Side-chain substitutions in a nanobody against GumP-like protein

The target is GumP-like protein: MCPVCAPLFGQRGWKAEIVCHCLLVETDRGLVLIDTGFGLQDYLHMQQRLGSLIKRLGKIEPNLEFSAIQQIQKLGFHPKDIQHIFVTHLDFDHAGGISDFPHATVHVLATEYNAAQLPNFKGKLRYRTNQYKQHRYWNFVEYQQGEKWFNLEKVKGFPLFQDEILMVPLLGHSAGHCGIAIKQQNQWLLFCGDAYYSHLELNPANKLRSLSLLEKTFAEDNEKRLINLKKLQHLAQHEPTIEIICAHDPHELRRYQT

The starting nanobody, numbered sequentially like the target, is: QVQLVESGGGLVQAGDSLRLSCAASGLTFDNYIMGWFRQAPGREREFVASISWAGDSTYGTDSVKGRFAISRDNAKNTMYLQMNSLKPEDTAVYYCAAGYTANFRRGSAYWGQGTQVTVSS

Computed backbone of the complex, before any changes:
């Protein structure tokens, strides 16, 4: 498994650094990308694609090398070999690279896609549908008939991948937010997207007040977010066969960079 | 400057007991799930036991269940492995590990240098 990282902010001193992780997964059925970060068109046309407020307040520095497609090419893979993309959700810092892979099928929870198409006030702040308005190949996943997986509910498998890739509803941050679980040799990697932002949150004794306030501010449903965080904290404590990572913690990425 | 230092290893006879210690420094000890791993010559490092942040949950691999007991003292920044009814198959270098979750492959898990345990028949 080869992670792809697209930092959201490059900062030094006492300011926080925010990054967005993408995962490139090599399977028996070919290459799979999990989340897309910012895409080439986001970096080239940031104000047009994301808006001036996001560009100013986010302090996002354009760098095409951070795009998933260029990092995939740097690793020696051909972008057309990525036939499947799984997204945790459609926030603008996760969906920007969809336009770089026009041939790929994008798998997303149907609830998330619907929220992006008919957004409420918070949705208008998080979604930028120009990032994927011309994309042709979608799988809108309905999860109500899903199965239990450990302590998580309504989990959907994918027979094409021998159920070794799962979409795991982790609602709250956005209306249809999910994690992506990948099975490797009787172990699992659970990529949690924005269900948490720091590895320290996985210990319930840690109180990260400023981070928790930020997460509450962005959350569509903070009560659901906290219920799912508690479930992830349980997995972190009790399930040695599950590796847990999120989209934005650079500490977790270091393991895959060496 | 995170350091995990194992001690208490040695040469013993089958059926004997040993108590291993892992002294931790340079970290906030109670933020970490602690674990013991072992590696016999020519074999891959294998999980032995782990203990939650507060010490209220433990997990041990089947081959040591009932014989080994893991514990921790957060006031002393120290983890222990009580090894009873030792068998020659328990011969290995024992390593202390500190991780943020029960899966020690995640993130920046820290490892000690190891202590040798040799069980003669």
């Amino acid at each position: 498994m080869c992670p792809v990282c697209a930092p959201l902010f490059g900062q030094r001193g006492w300011k926080a650094e925010i990054v967005c992780h993408c995962l490139l997964v090599e399977t028996d059925r070919g290459l799979v990308l999990i989340d897309t970060g910012f895409g080439l068109q986001d970096y080239l046309h940031m104000q047009q694609r994301l808006g001036s407020l996001i560009k100013r307040l986010g302090k996002i520095e354009p760098n095409l090398e951070f795009s998933a497609i260029q990092q995939i090419q740097k690793l020696g893979f051909h972008p057309k070999d990525i036939q499947h993309i799984f997204v945790t959700h459609l926030d603008f810092d996760h969906a920007g690279g969809i336009s770089d892979f026009p041939h790929a099928t994008v798998h997303v929870l149907a609830t998330e896609y619907n929220a992006a198409q008919l957004p409420n006030f918070k949705g208008k702040l998080r979604y930028r549908t120009n990032q994927y308005k011309q994309h042709r190949y979608w799988n809108f996943v309905e999860y109500q008939q899903g199965e239990k997986w450990f302590n998580l509910e309504k989990v959907k498998g994918f027979p094409l991948f021998q159920d070794e890739i799962l979409m795991v509803p982790l609602l709250g941050h956005s209306a249809g937010h999910c994690g992506i679980a990948i099975k490797q040799q009787n172990q699992w990697l659970l990529f949690c997207g924005d269900a948490y932002y720091s590895h320290l949150e996985l210990n319930p004794a840690n109180k990260l007040r400023s981070l928790s306030l930020l997460e509450k501010t962005f959350a569509e449903d903070n009560e659901k977010r906290l219920i799912n965080l508690k479930k992830l904290q349980h997995l972190a404590q009790h399930e040695p066969t599950i590796e847990i990572i999120c989209a934005h913690d650079p500490h977790e990425l270091r393991r895959y960079q060496t | 400057q995170v350091q995990l230092v194992e001690s208490g290893g040695g040469l013993v006879q089958a059926g004997d007991s040993l108590r291993l210690s892992c002294a931790a420094s340079g970290l906030t000890f109670d933020n970490y799930i602690m674990g013991w791993f072992r590696q016999a010559p020519g074999r891959e490092r294998e999980f032995v036991a782990s203990i939650s942040w507060a010490g209220d949950s433990t997990y041990g691999t089947d081959s040591v269940k009932g014989r080994f007991a893991i514990s921790r003292d957060n006031a002393k920044n120290t983890m222990y492995l009580q090894m009873n009814s030792l068998k020659p198959e328990d011969t290995a270098v024992y390593y202390c590990a500190a991780g943020y979750t029960a899966n020690f492959r995640r993130g920046s898990a820290y490892w000690g240098q190891g202590t040798q345990v040799t069980v003669s028949s």

Nothing here has been measured, and all structures and changes in binding are a model's predictions.

The first variant carries S108->E in the nanobody's CDR3, and computed binding goes down. S108 has no steady target contact, and the glutamate variant cannot be placed on the target with confidence, so the cause is unclear. The starting design remains the baseline.

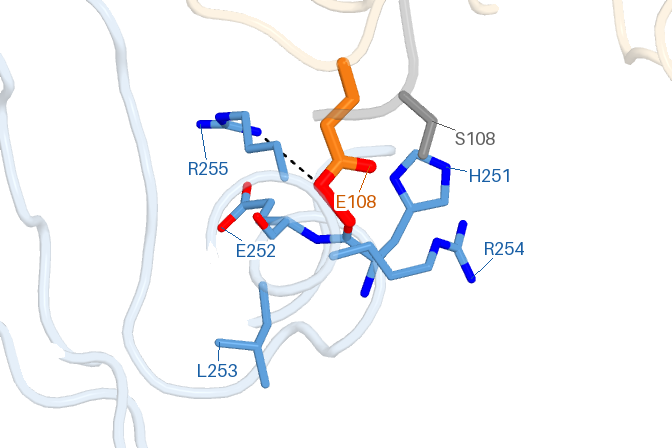
S108->E is shown with target H251, E252 and R255, the old side chain in gray, the new in orange and target residues in blue. Only one of the repeated predictions is pictured each time, with dashes for its possible hydrogen bonds; the text goes by what most predictions agree on, which may be fewer bonds.

Combining Y59->L in CDR2 with R105->M and G107->V in CDR3 leaves predicted binding about level. L59 gains packing against target H238 and P240, while V107 meets target E243 and forms a backbone hydrogen bond to R255. M105 removes a positive charge near target R255 but gives up a hydrogen bond to Q187. These effects may cancel, and the baseline is unchanged.

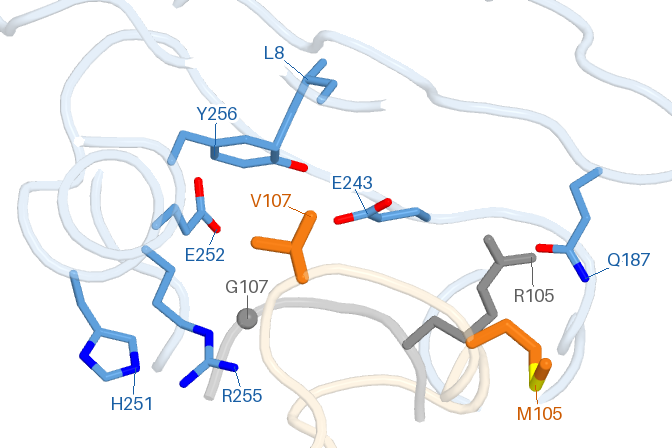
R105->M and G107->V are shown with target Q187, E243 and R255.

Y110->D in CDR3 is predicted to strengthen binding and is kept. Neither residue contacts the target steadily, so the effect is probably indirect. Elsewhere, binder N31 gains a hydrogen bond to target N206, and binder R105 no longer lies near the like charge of target R255.

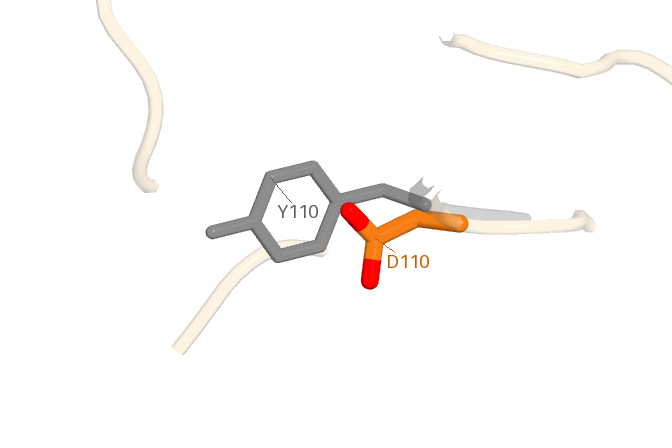
Y110->D is shown, with no target residue close enough to draw.

The CDR2 pair W53->S and D56->T gives a predicted loss and is discarded. Tryptophan spreads across target L202, N203, P204, A236 and Q237, whereas serine offers hydrogen bonds to N203 and Q237. These may not repay the lost ring surface, although binder positions 52 and 56 also lose touch with target Q237.

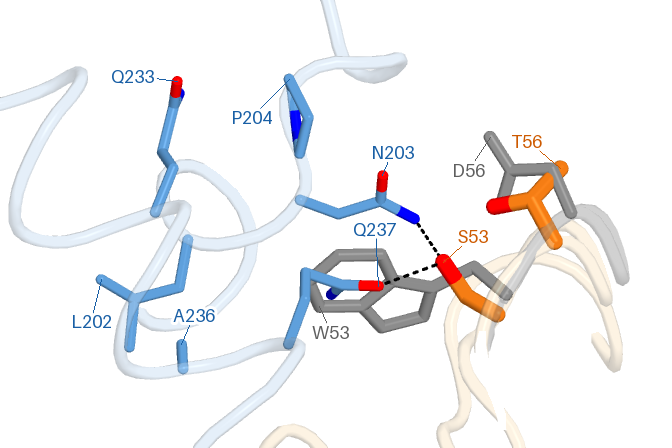
W53->S and D56->T are shown with target L202, N203, P204 and Q237.

With D56->H alone, computed binding goes down, and the baseline stands. Aspartate only grazes target Q237 and histidine makes no lasting contact, a difference that explains little.

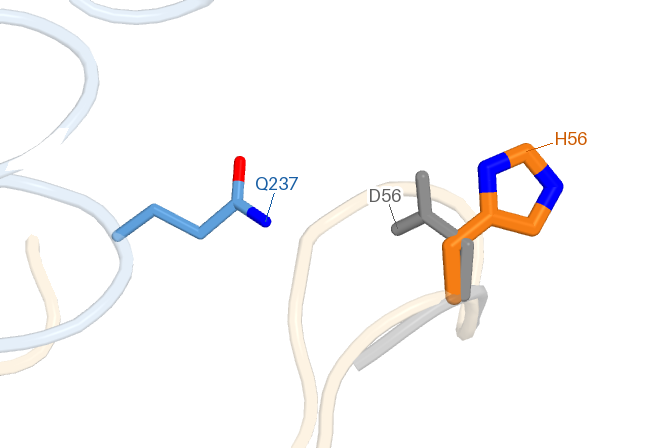
D56->H is shown with target Q237.

S52->Q and Y59->E, both in CDR2, are predicted to weaken binding greatly and are dropped. In the baseline, S52 rests against target Q237, and Y59 now packs and hydrogen-bonds with target H238. The variant has no reliable bound arrangement, so crowding at position 52 and loss of the tyrosine contacts are only possible causes.

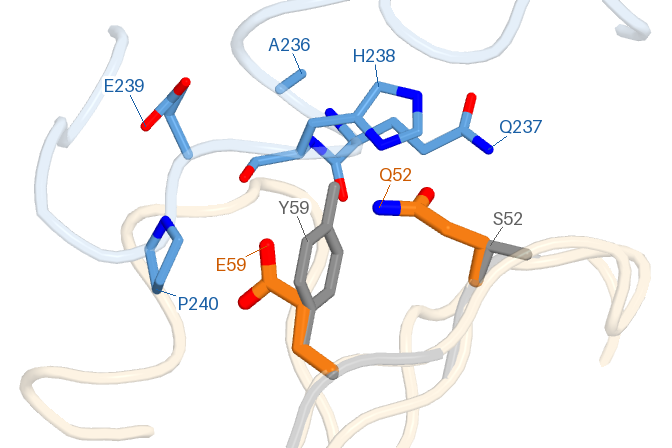
S52->Q and Y59->E are laid onto the earlier design's pose, with target Q237, H238 and E239.

D30->S in CDR1, W53->Y in CDR2 and R105->L in CDR3 together bring a predicted gain, and all enter the baseline. The backbone of S30 hydrogen-bonds to target N203, which D30 only brushes, and binder N31 gains a bond to the same residue. Y53 gives up target P204 and A236, and L105 loses a marginal contact with target Q187. The new CDR1 bonds may outweigh the lost packing, but this variant does not separate the contributions.

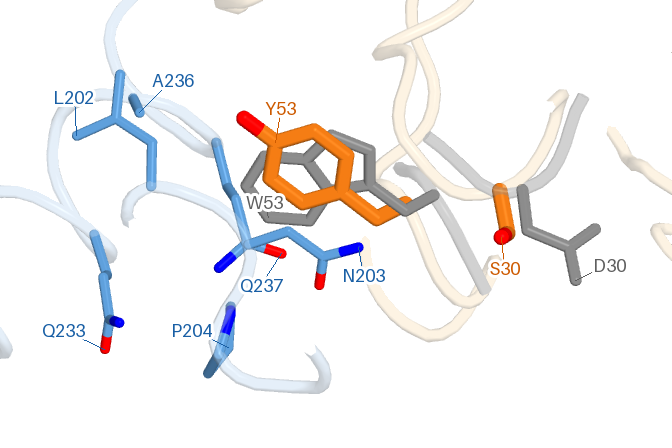
W53->Y and D30->S are shown with target L202, N203, P204 and Q237.

Pairing S52->N with D110->E lowers computed binding, and neither is retained. Position 52 still just reaches target Q237, and position 110 still lacks a steady partner. Binder N103 gains a hydrogen bond to the backbone of target I242, but binder N31 loses its bond to target N203 and binder Y53 leaves target L202, which may matter more.

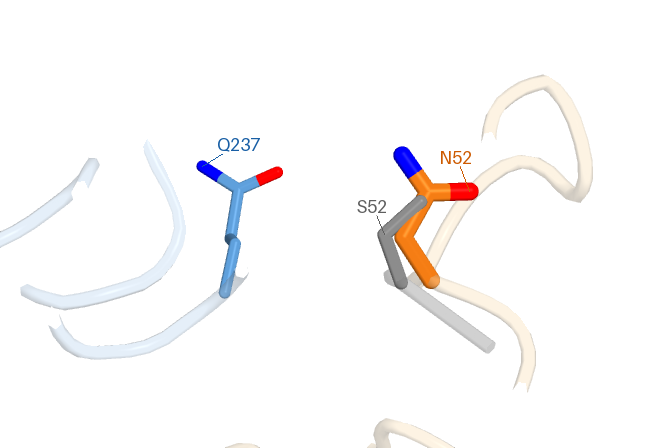
S52->N is shown with target Q237.

The reversal S30->D is predicted to weaken binding, so serine stays. Both residues make the backbone hydrogen bond to target N203, and the contacts therefore do not explain the preference. A charged side chain may be costlier to hold beside the interface than a small neutral one.

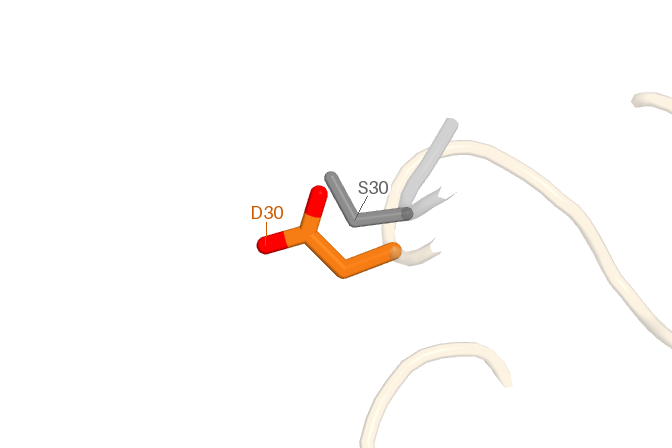
S30->D is shown, with no target residue near enough to draw.

N103->H in CDR3 produces a large predicted loss and is rejected. Histidine keeps the hydrogen bonds to target Q187 and the P240 backbone, keeps the packing on P240, I242 and E243, and adds packing on Q187 and T241. Nothing in these contacts accounts for the loss, though the ring may fit less comfortably than the compact amide.

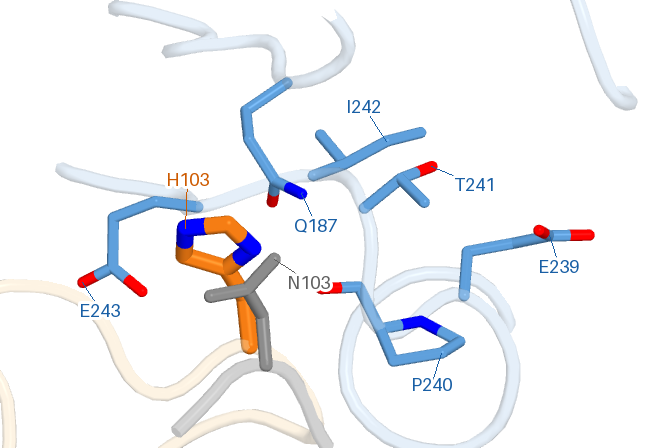
N103->H is shown with target Q187 and P240 through E243.

On introducing G107->Q in CDR3, computed binding goes up, and the variant becomes the baseline. Glutamine only skims target Q187 and R255, much as glycine skims E243 and R255. Binder R106 now lies against target P240, while binder N31 and Y53 lose target L200 and L202, respectively. The benefit may come from a shift of the loop.

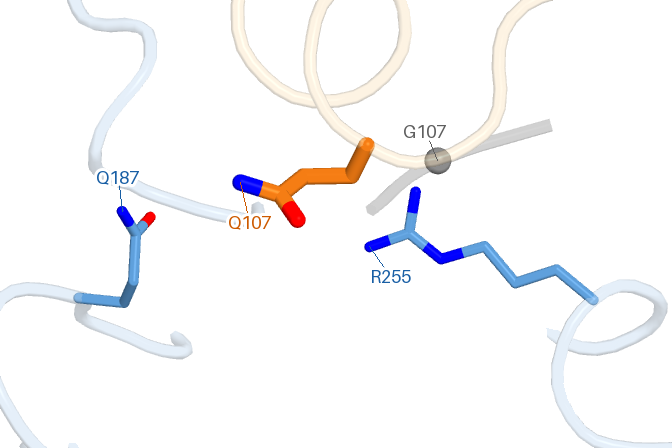
G107->Q is shown with target Q187 and R255, the old binder laid onto the new pose.

I33->V in CDR1 with Y53->F in CDR2 sends computed binding sharply down, leaving the baseline as it is. V33 still meets target Q237, and F53 adds packing on target L202 and P204 and a backbone hydrogen bond to Q237. The contacts offer no explanation, and the shorter side chain at 33, the missing hydroxyl at 53, or both could be responsible.

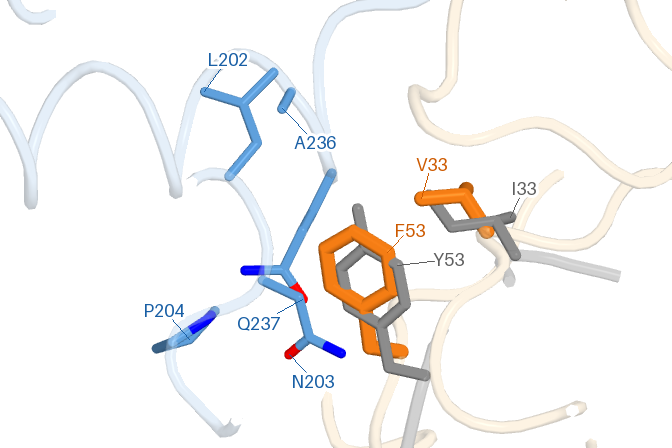
Y53->F and I33->V are shown with target L202, P204 and Q237.

The reversal Y53->W yields a predicted gain and is carried forward. Tyrosine covers target N203 and Q237, while the larger indole also reaches L202, P204 and A236, plausibly burying more nonpolar surface. Binder N31 regains target L200, and binder F104 picks up target E252. This suggests that the earlier gain with tyrosine comes from its companion substitutions.

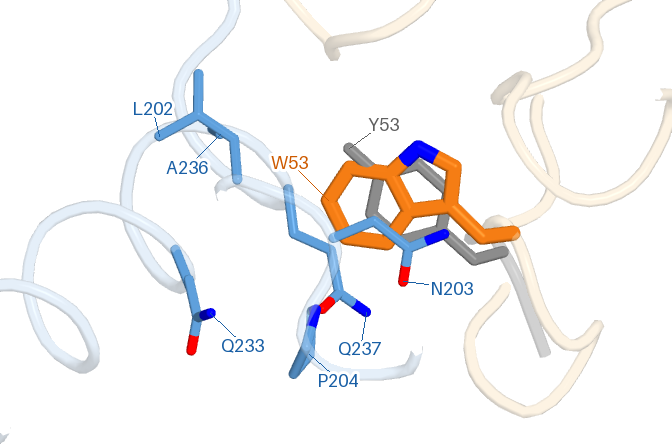
Y53->W is shown with target L202, N203, P204, A236 and Q237.

W53->N in CDR2 and Y100->N in CDR3 are predicted to weaken binding severely, and both are set aside. Small amides replace the broadly packed indole and the tyrosine ring that lies against target H199 and H251. The variant cannot be positioned reliably. Lost aromatic packing is a likely cause, but each ring's share is unknown.

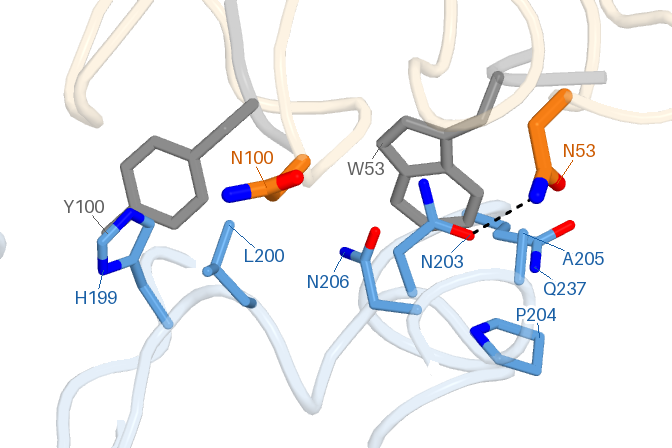
W53->N and Y100->N are shown with target H199, L200, N203 and Q237.

The adjacent CDR3 substitutions A102->D, N103->G and F104->Y give a large predicted loss and are not kept. D102 preserves the main-chain hydrogen bond with target A236. G103, however, loses the bonds to the target's P240 backbone and R255 and retains only glancing contacts, while Y104 keeps target R255 but loses E252. Removing the asparagine may loosen the loop, though either neighbor could contribute.

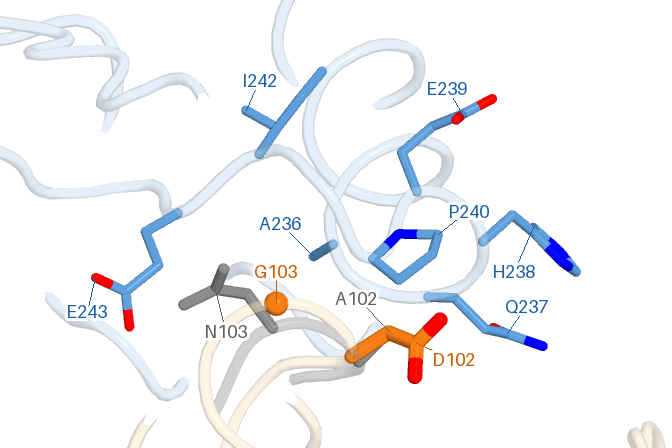
N103->G and A102->D are shown with target A236, P240, I242 and E243.

With S52->G in CDR2 and F104->R in CDR3, computed binding goes up, and both are adopted. Phenylalanine lies against target E252 and R255, whereas arginine packs against E243 and E252, forming a salt bridge with the former and a hydrogen bond to the backbone of the latter. G52 has less contact with target Q237, but binder W53 gains a backbone hydrogen bond to that residue, and binder Y59 bonds to target H238. Charge pairing and extra room in CDR2 may both help, offsetting the contacts that binder N31 and N103 lose with target L200 and R255.

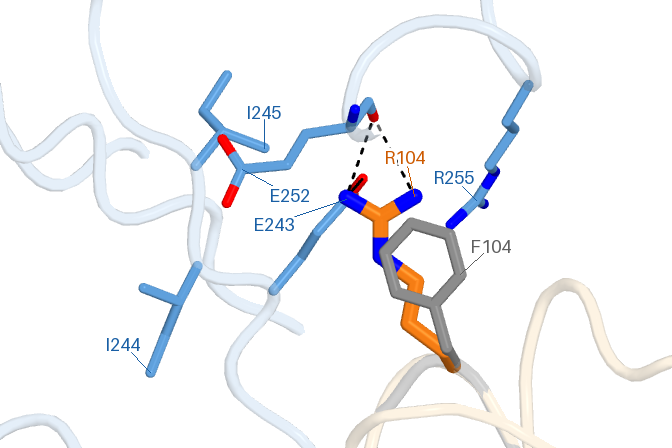
F104->R is shown with target E243, E252 and R255.

This variant is the best overall, with a confidently modelled interface and a large predicted gain over the start. It carries D30->S, S52->G, F104->R, R105->L, G107->Q and Y110->D: QVQLVESGGGLVQAGDSLRLSCAASGLTFSNYIMGWFRQAPGREREFVASIGWAGDSTYGTDSVKGRFAISRDNAKNTMYLQMNSLKPEDTAVYYCAAGYTANRLRQSADWGQGTQVTVSS

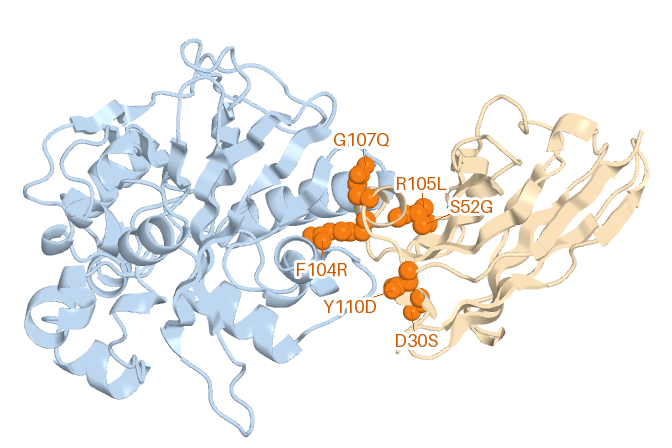
The final complex is shown with the target in pale blue, the binder in pale orange and side chains that differ from the start as orange spheres.

Against this target, the predictions favor a broad aromatic at binder position 53, with tryptophan spanning target L202 to P204, A236 and Q237. The favored interface also retains binder I33 on target Q237, and binder Y59 and Y100 against target histidines. In CDR3 it rests on the backbone bond from A102 to target A236, a compact asparagine at 103 bonded to the target's P240 backbone, and arginine at 104 paired with target E243, although that arginine is assessed only together with glycine at 52. Single substitutions support serine at binder position 30, glutamine at 107 and aspartate at 110, despite little direct side-chain contact.

The predictions disfavor aspartate at binder position 30, histidine at 56 or 103, and glutamate at 108. Less certainly, because the evidence comes from combined substitutions, they argue against enlarging position 52, shortening 33, stripping the side chain from 103, or replacing the rings at 53 and 100 with small polar groups.